# Mutating a minibinder against a TauD/TfdA-like protein

The target is a TauD/TfdA-like domain-containing protein from a Gammaproteobacteria bacterium.

Target sequence: MTWHPTPPWITMLHARTIPLSGGDTAYANQHLAYESLDRASRDKRRMFRRNLATQEELTGLRAFHVGKGFGEHVPDSVHPVVRTHDETGRKALFINPEFTSHIVDVTERDSERLLWPLWLHAITEEFTYRHHWATGDLVIWDNRSVMHTAILDYDEPRSMSRIVIQGNVPV

Starting binder sequence: MRRERRAASPDGDHSATVVRERDDDGDVLLSFDIEIDGERIVLEVTLMKDGRARARIREVESDGRLRIVTIFPGRVTEQLLRSSR

Predicted structure:
């Protein structure tokens, strides 16, 4: 829900019905993704990293987040690409392939060039915890620190209860 | 400085209160009071200055299989509660 003017602070998911297989959720640590940018951009062993931005190149950039997944009345917002955690002061990447459409105040081409490698970097397995759900599981996470992705690899019923605690305007 | 936030699921079966406090050492304590289907869970997450996090369950009124996973500043903490079922 990165499109909200005050995106979620904390989300809680409680598993009610879980398919026999599939339906995992991936949680990728965006502090580690941000903190590793300069080292990762110099690592020529992975092709997308040759175009990966440095921390300096991302400084001051803002991105447009589209709420189109929830209908015509859902707002859009502009947020920093690098956000500061309200409590710890640690910086994190604040991008999401589902909701982030472009970086503002740059050309469309420059926006695509910047965002595509960042998305691949942000979901790197080294930063990722993959949760295998069982009925009754409760997962609580800090949205200021992680990007989560539901894996849509199931055909059986899946039911979750969600609590979302609203946050502040990202800075 | 102490801050309190409350939220509920749309159907009202789940609710949570989170209280944020900063202690004298500069650590941040997040205290959660969570109600799931009439069962209560109280847990605390400490966010330390050096970027570490710790989670502790203080109260559980659940007799079911409740696995609690907390993901706070880059640390995954898993606590498994077992049923006698």
């Amino acid at each position: 829900m990165t499109w909200h003017p005050t995106p979620p602070w904390i989300t809680m998911l409680h598993a009610r019905t879980i398919p026999l297989s599939g339906g995992d959720t991936a949680y990728a640590n965006q502090h580690l993704a941000y903190e590793s940018l300069d080292r990762a951009s110099r690592d020529k062993r992975r092709m997308f990293r040759r175009n990966l931005a440095t921390q300096e190149e991302l400084t001051g950039l803002r991105a447009f987040h589209v709420g189109k997944g929830f209908g015509e009345h859902v707002p859009d917002s502009v947020h920093p690409v690098v956000r500061t955690h309200d409590e710890t002061g640690r910086k994190a990447l604040f991008i999401n392939p589902e909701f982030t459409s472009h970086i503002v105040d740059v050309t469309e081409r420059d926006s695509e060039r910047l965002l595509w490698p960042l998305w691949l970097h942000a979901i790197t397995e080294e930063f990722t915890y993959r949760h295998h759900w069982a009925t009754g599981d409760l997962v609580i996470w800090d949205n200021r620190s992680v990007m989560h992705t539901a894996i849509l690899d199931y055909d059986e019923p899946r039911s979750m209860s969600r609590i979302v605690i609203q946050g502040n305007v990202p800075v | 400085m102490r801050r309190e936030r409350r939220a509920a699921s749309p159907d009202g079966d789940h609710s949570a209160t989170v209280v944020r406090e900063r202690d004298d050492d500069g650590d941040v304590l997040l205290s959660f009071d969570i109600e799931i289907d009439g069962e209560r869970i109280v847990l605390e997450v400490t966010l330390m200055k050096d970027g570490r996090a710790r989670a502790r369950i203080r109260e559980v009124e659940s007799d079911g299989r409740l696995r609690i996973v907390t993901i706070f500043p880059g640390r995954v903490t898993e606590q498994l509660l077992r049923s006698s079922r």

All structures, and all verdicts on whether a mutation strengthens, weakens or preserves binding, are computed rather than measured.

## 1. D37E

Binder Asp37 sits in a loop and forms a salt bridge with target Arg16. In the model, D37E leaves the binder no more or less sticky toward the target.

Glu37 keeps the bridge, and binder Asp11 also pairs with that arginine. The loop seems to accommodate either length of acidic side chain. The starting sequence remains the working design.

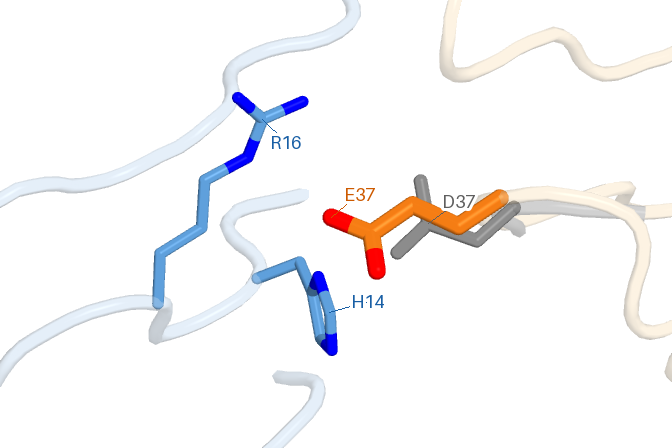
D37E beside target His14 and Arg16, with the old side chain gray, the new one orange and target residues blue. In every panel, a dashed line is a polar contact in that particular model; the text follows the consensus of the predictions, so the two can differ.

## 2. L47Y

Leu47, on binder strand 4, rests against target Glu87. Compared with the working design, L47Y is computed to be flat for binding.

Tyr47 touches target His85, Glu87 and Thr88 and hydrogen bonds to Asp142 and Arg144. The cost of stripping water from these polar groups may cancel the benefit of pairing them. The binder keeps Leu47.

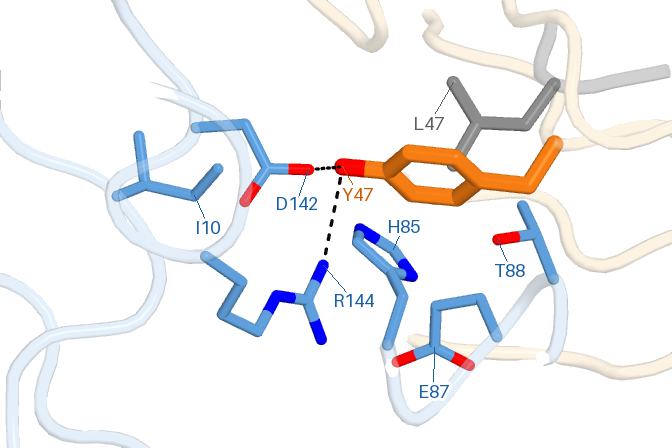
L47Y with target Ile10, His85, Glu87, Thr88, Asp142 and Arg144.

## 3. H14F

Binder His14, on strand 2, hydrogen bonds to the target's own His14 and lies against its Ser161 and Ile163. The predicted effect of H14F on binding is positive.

Phe14 gives up the hydrogen bond but keeps those neighbors and adds target Met12, Leu138 and Arg162. A nonpolar ring probably suits this partly hydrophobic patch better, even though binder Asp13 loses its salt bridge to target Arg16. H14F enters the working design.

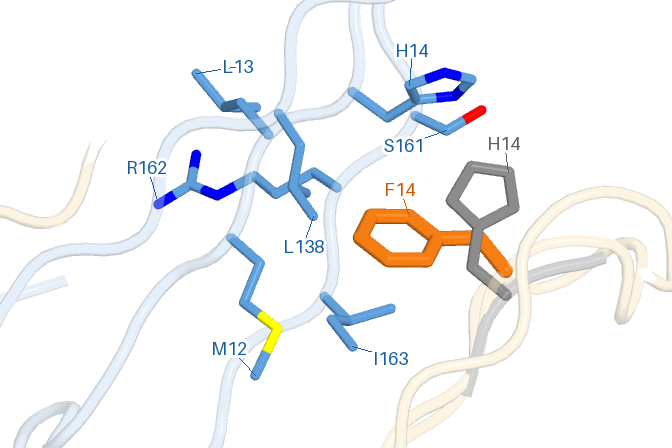
H14F among target Met12, Leu13, His14, Leu138, Ser161, Arg162 and Ile163.

## 4. S15L and I41V

Binder Ser15, on strand 2, only grazes target Ile163, while binder Ile41, on strand 4, brushes target Leu138. In summary, the prediction for S15L with I41V is a neutral change.

Leu15 stays marginal, and Val41 has no lasting contact with the target. Both positions may be too peripheral to matter much, and neither mutation is kept.

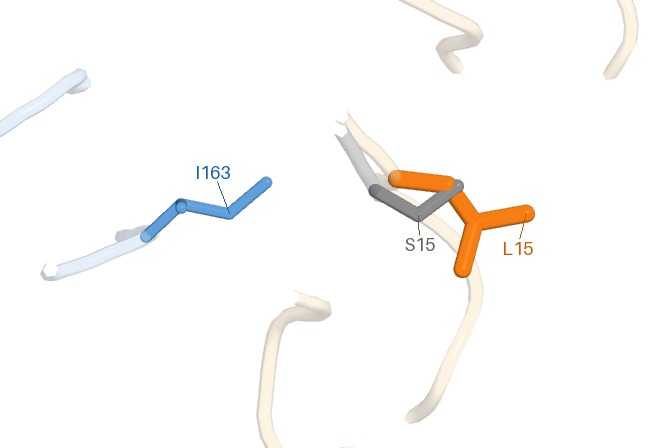
S15L near target Ile163.

## 5. I34Y

Consider I34Y, on binder strand 3, where isoleucine leans on target Met12. Relative to the working design, predicted affinity is sharply lowered.

Tyr34 meets target Leu138 instead of Met12, and binder Phe14 loses its own contact with that leucine. The larger ring probably fits poorly and disturbs the neighboring packing. The binder keeps Ile34.

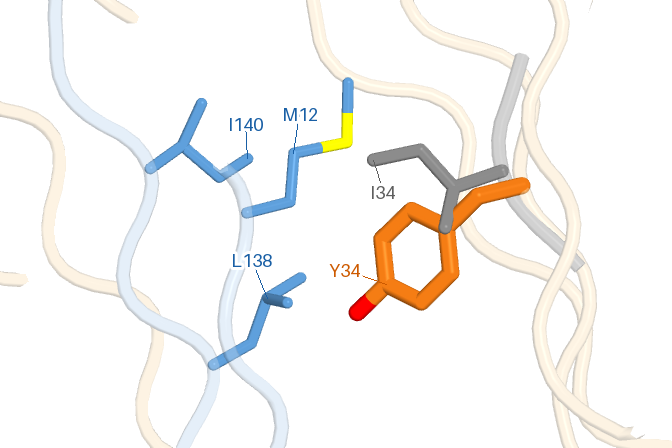
I34Y with target Met12, Leu138 and Ile140.

## 6. F72R

Phe72, on binder strand 6, nestles among target Ile10, Ile140, Trp141 and Asp142. As modelled, F72R renders the binder far less sticky toward the target.

Arg72 finds no stable partner, not even the aspartate. The likely cause is the loss of a ring that covered a mostly nonpolar surface, where a charged group is costly to bury. Phe72 stays.

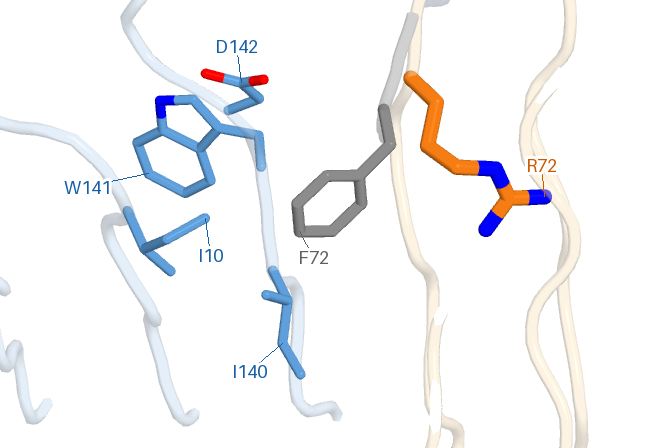
F72R with target Ile10, Ile140, Trp141 and Asp142.

## 7. R5Y and V69T

Arg5, on binder strand 1, contacts target Trp9 and Ile165 and hydrogen bonds to the backbone of Gln166. Val69, on binder strand 6, touches target Tyr129 and Val139 and pairs backbone to backbone with Leu138 and Ile140. Against the working design, R5Y with V69T is computed to be positive for binding.

Tyr5 keeps the packing without the hydrogen bond, and Thr69 preserves valine's contacts. Tyrosine may suit its nonpolar neighbors, or threonine a partly exposed strand edge, but neither mutation can be credited alone. Both join the working design.

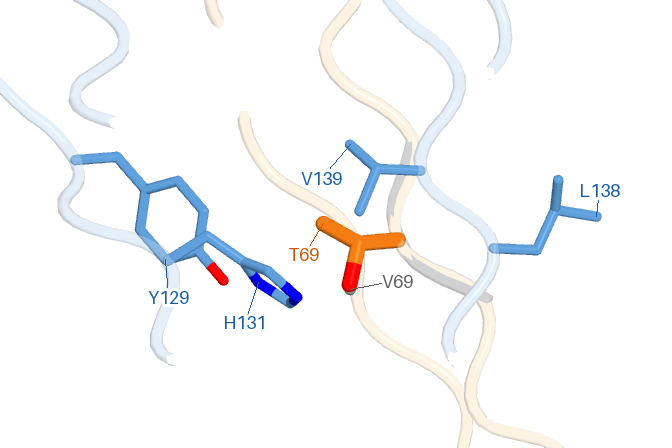
V69T with target Tyr129, His131, Leu138 and Val139.

## 8. R75I

Arg75, on binder strand 7, has no persistent contact with the target. The predicted effect of R75I on binding is negative.

Ile75 has none either, but binder Phe72 loses target Ile10 and Trp141, while binder Pro73 gains target Asp142 and Ser145. This suggests an indirect cost, through a shift in the nearby binding segment. Arg75 is retained.

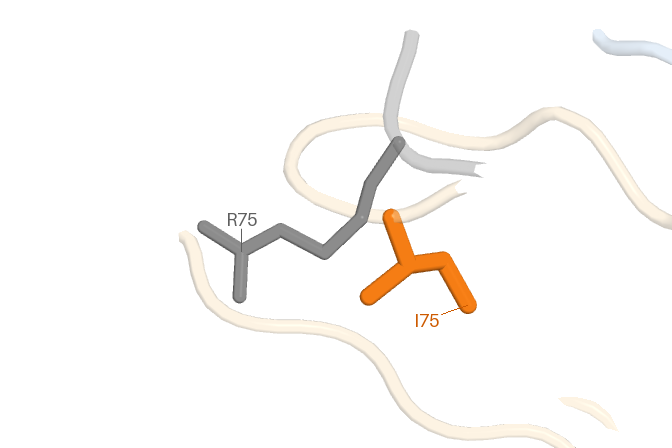
R75I, with no target residue close enough to draw.

## 9. V18L and L30I

Binder Val18, on strand 2, touches target Ile165, and binder Leu30, on strand 3, touches target Trp9. The summary for V18L with L30I is a predicted setback.

Ile30 holds leucine's contact, and Leu18 additionally reaches target Trp9, Ile10 and Met12. However, binder Phe32 loses target Ile10, so the longer Leu18 may be displacing a useful neighbor. The pair does not isolate that effect, and both mutations are dropped.

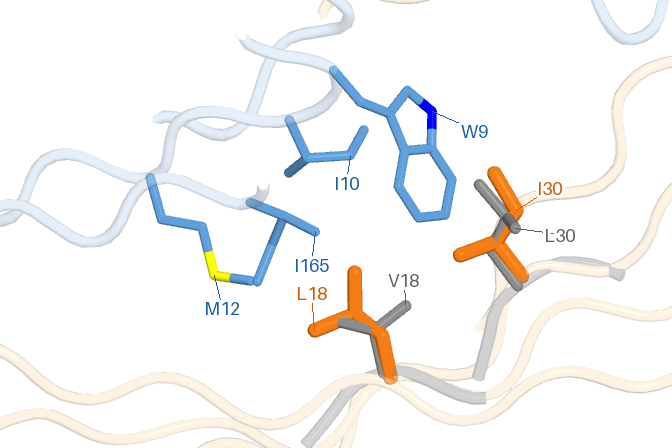
V18L and L30I with target Trp9, Ile10, Met12 and Ile165.

## 10. D13E

Consider D13E, in a binder loop where Asp13 now only skims target Arg16. Relative to the working design, expected affinity is neither raised nor lowered.

Glu13 is just as loosely engaged, so extra reach apparently does not secure a salt bridge. The binder keeps Asp13.

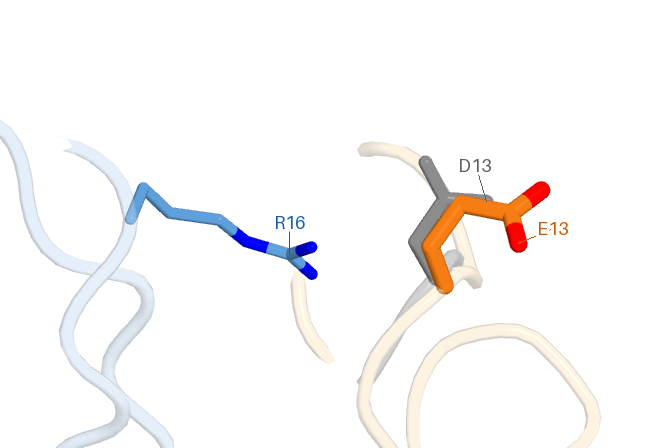
D13E near target Arg16.

## 11. P73Q

Binder Pro73, in the loop after strand 6, makes glancing contact with target Asn29, His31, His85, Thr88, Arg90 and Ser145. In the prediction, P73Q renders the binder stickier toward the target.

Gln73 also touches this region only lightly. Elsewhere, binder Arg22 regains a hydrogen bond to the backbone of target Glu87, and binder Leu47 moves from target Glu87 to Thr88. Glutamine's own contacts do not explain the gain, though removing proline's backbone constraint may let the binder settle better. P73Q is carried forward.

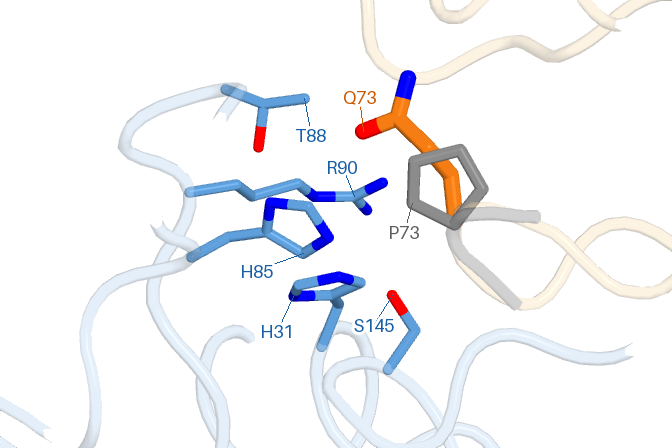
P73Q with target His31, His85, Thr88, Arg90 and Ser145.

## 12. F32L and I68V

Phe32, on binder strand 3, covers target Ile10, Met12 and Ile140, and Ile68, on binder strand 6, meets target Leu138. Compared with the working design, the computed outcome of F32L with I68V is strongly negative for binding.

Leu32 reaches only target Ile140, and Val68 loses its hold on the target. Binder Arg67 also loses its hydrogen bond to target His132. Shrinking both side chains probably leaves the hydrophobic center underfilled, though their shares of the loss are unknown. Neither is kept.

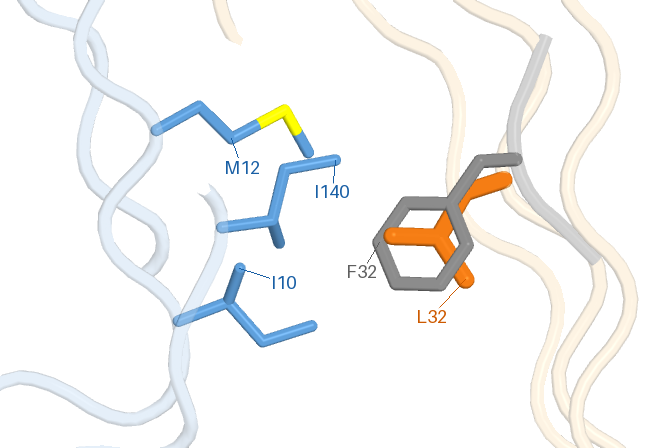
F32L with target Ile10, Met12 and Ile140.

## 13. F14M and R20H

Binder Phe14 fills the patch around target Met12, Leu138 and Ile163. Binder Arg20, also on strand 2, lies against target Trp9 and forms a salt bridge with Glu87. The modelled effect of F14M with R20H on binding is strongly negative.

Met14 loses target Leu13 and Leu138, and His20 replaces the salt bridge with a hydrogen bond. Reduced packing, weaker charge pairing or both could be responsible. The working design is unchanged.

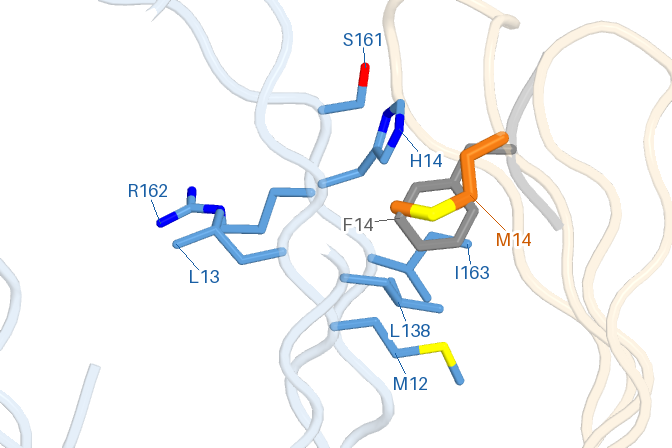
F14M among target Met12, Leu13, His14, Leu138, Ser161, Arg162 and Ile163.

## 14. Y5W

Tyr5, on binder strand 1, lies against target Trp9 and Ile165. In sum, Y5W is predicted to be a neutral change.

Trp5 has the same partners, while binder Arg20 loses touch with target Trp9. The larger ring seems to offer no net advantage, so the binder keeps Tyr5.

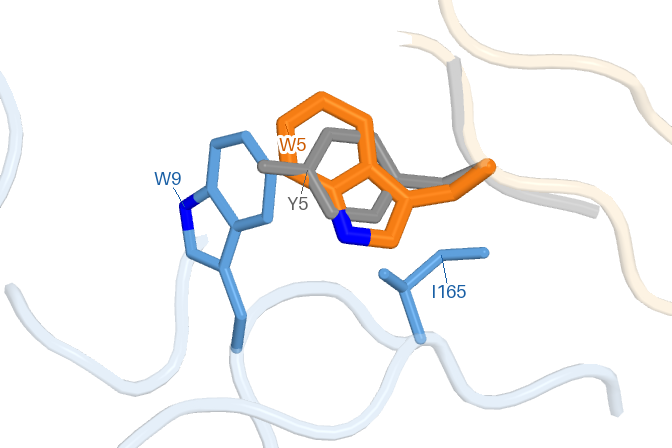
Y5W with target Trp9 and Ile165.

## 15. S84R

Consider S84R, in the binder's C-terminal loop, where serine has no regular partner on the target. Predicted affinity stays level with that of the working design.

Arg84 finds no partner either, so its charge is presumably too remote to matter. The mutation is not kept.

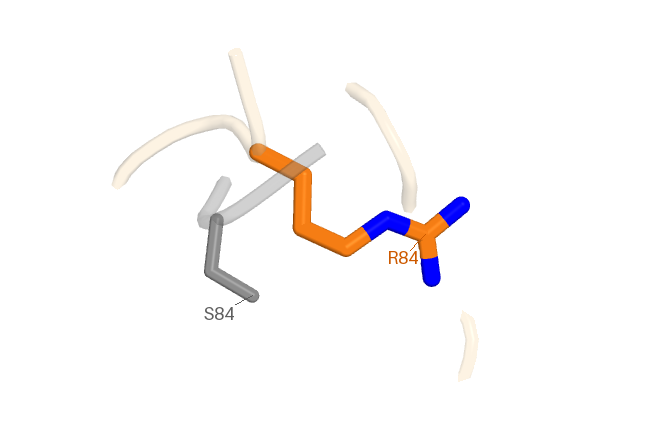
S84R, with no target residue near enough to show.

## 16. D13P and R20E

Binder Asp13 sits at the fringe of target Arg16, while binder Arg20 contacts target Trp9 and pairs with the charge of Glu87. In the model, D13P with R20E renders the binder much less sticky toward the target.

Pro13 remains peripheral, Glu20 puts a negative charge beside target Glu87, and the binder shifts on the target. Repulsion is a plausible cause, although proline may also distort its loop. Both mutations are discarded.

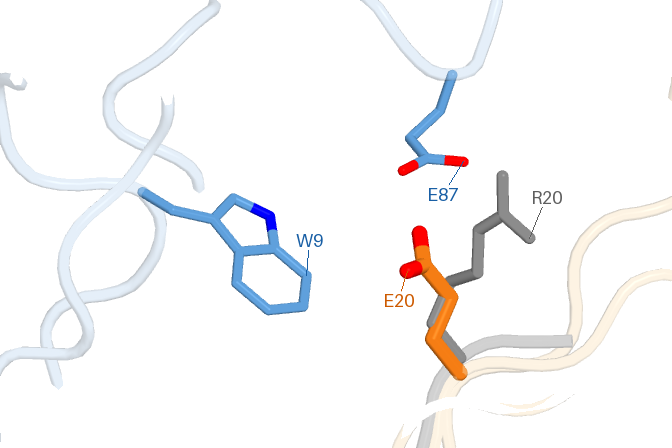
R20E with target Trp9 and Glu87.

## 17. V18Y

Val18, on binder strand 2, rests on target Ile165. Against the working design, V18Y is computed to be strongly negative for binding.

Tyr18 keeps that contact and adds target Ile10, so the contacts alone do not explain the drop. Together with the setback in the variant containing V18L, it suggests that there is little room at this position. Val18 stays.

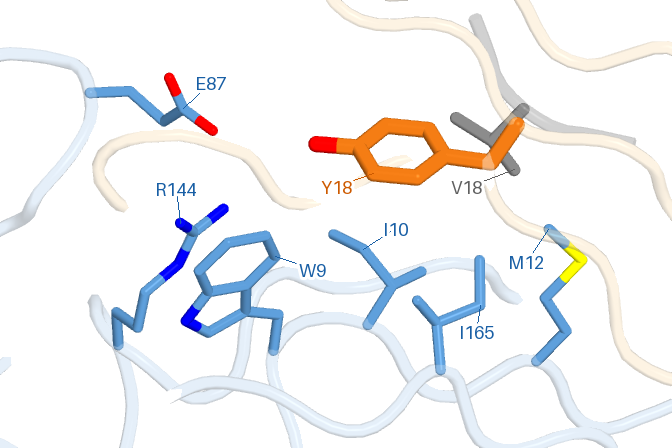
V18Y with target Trp9, Ile10, Met12, Glu87, Arg144 and Ile165.

## 18. D13S

The binder's loop residue Asp13 makes only faint contact with target Arg16. The expected effect of D13S on binding is neutral.

Ser13 hydrogen bonds to that arginine, but water probably competes for such a peripheral bond. Aspartate, glutamate and serine fare alike here, and Asp13 is retained.

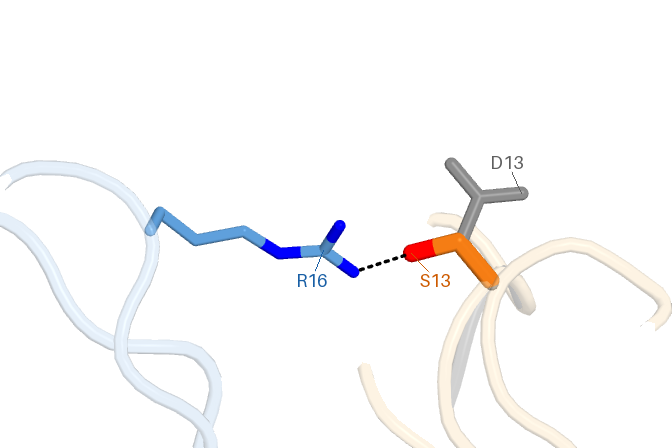
D13S near target Arg16.

## What this target wants from a binder

The best design carries R5Y, H14F, V69T and P73Q. It is predicted to bind far better than the start, and its interface is modelled with confidence.

Final binder sequence: MRREYRAASPDGDFSATVVRERDDDGDVLLSFDIEIDGERIVLEVTLMKDGRARARIREVESDGRLRITTIFQGRVTEQLLRSSR

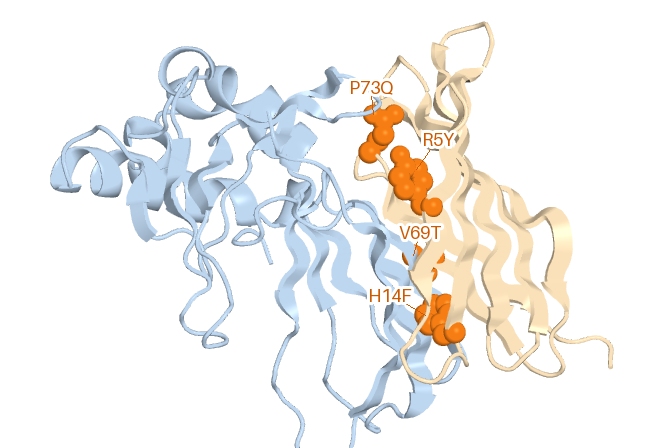
The final complex, with the target pale blue, the binder pale orange and side chains that differ from the start as orange spheres.

The predictions favor a binder that pairs strand 6 with a target strand, through the backbones of binder Arg67, Thr69 and Ile71 and target Leu138, Ile140 and Asp142. Beside this pairing, they favor phenylalanines at binder positions 14, 32 and 72, covering the nonpolar surface of target Ile10, Met12, Leu138, Ile140 and Ile163. Compact, branched side chains suit binder positions 18 and 34, and either tyrosine or tryptophan serves at 5. At the rim, the models prefer glutamine to proline at binder position 73 and appear to want arginine at 20, opposite target Glu87. The evidence for positions 20 and 32 comes only from paired mutations.

The predictions argue against replacing the binder's central phenylalanines with smaller or charged residues, putting tyrosine at 18 or 34, or facing target Glu87 with another acid. They also favor keeping binder Arg75, although it has no lasting contact with the target. Added contacts at binder positions 13 and 47 bring no predicted gain.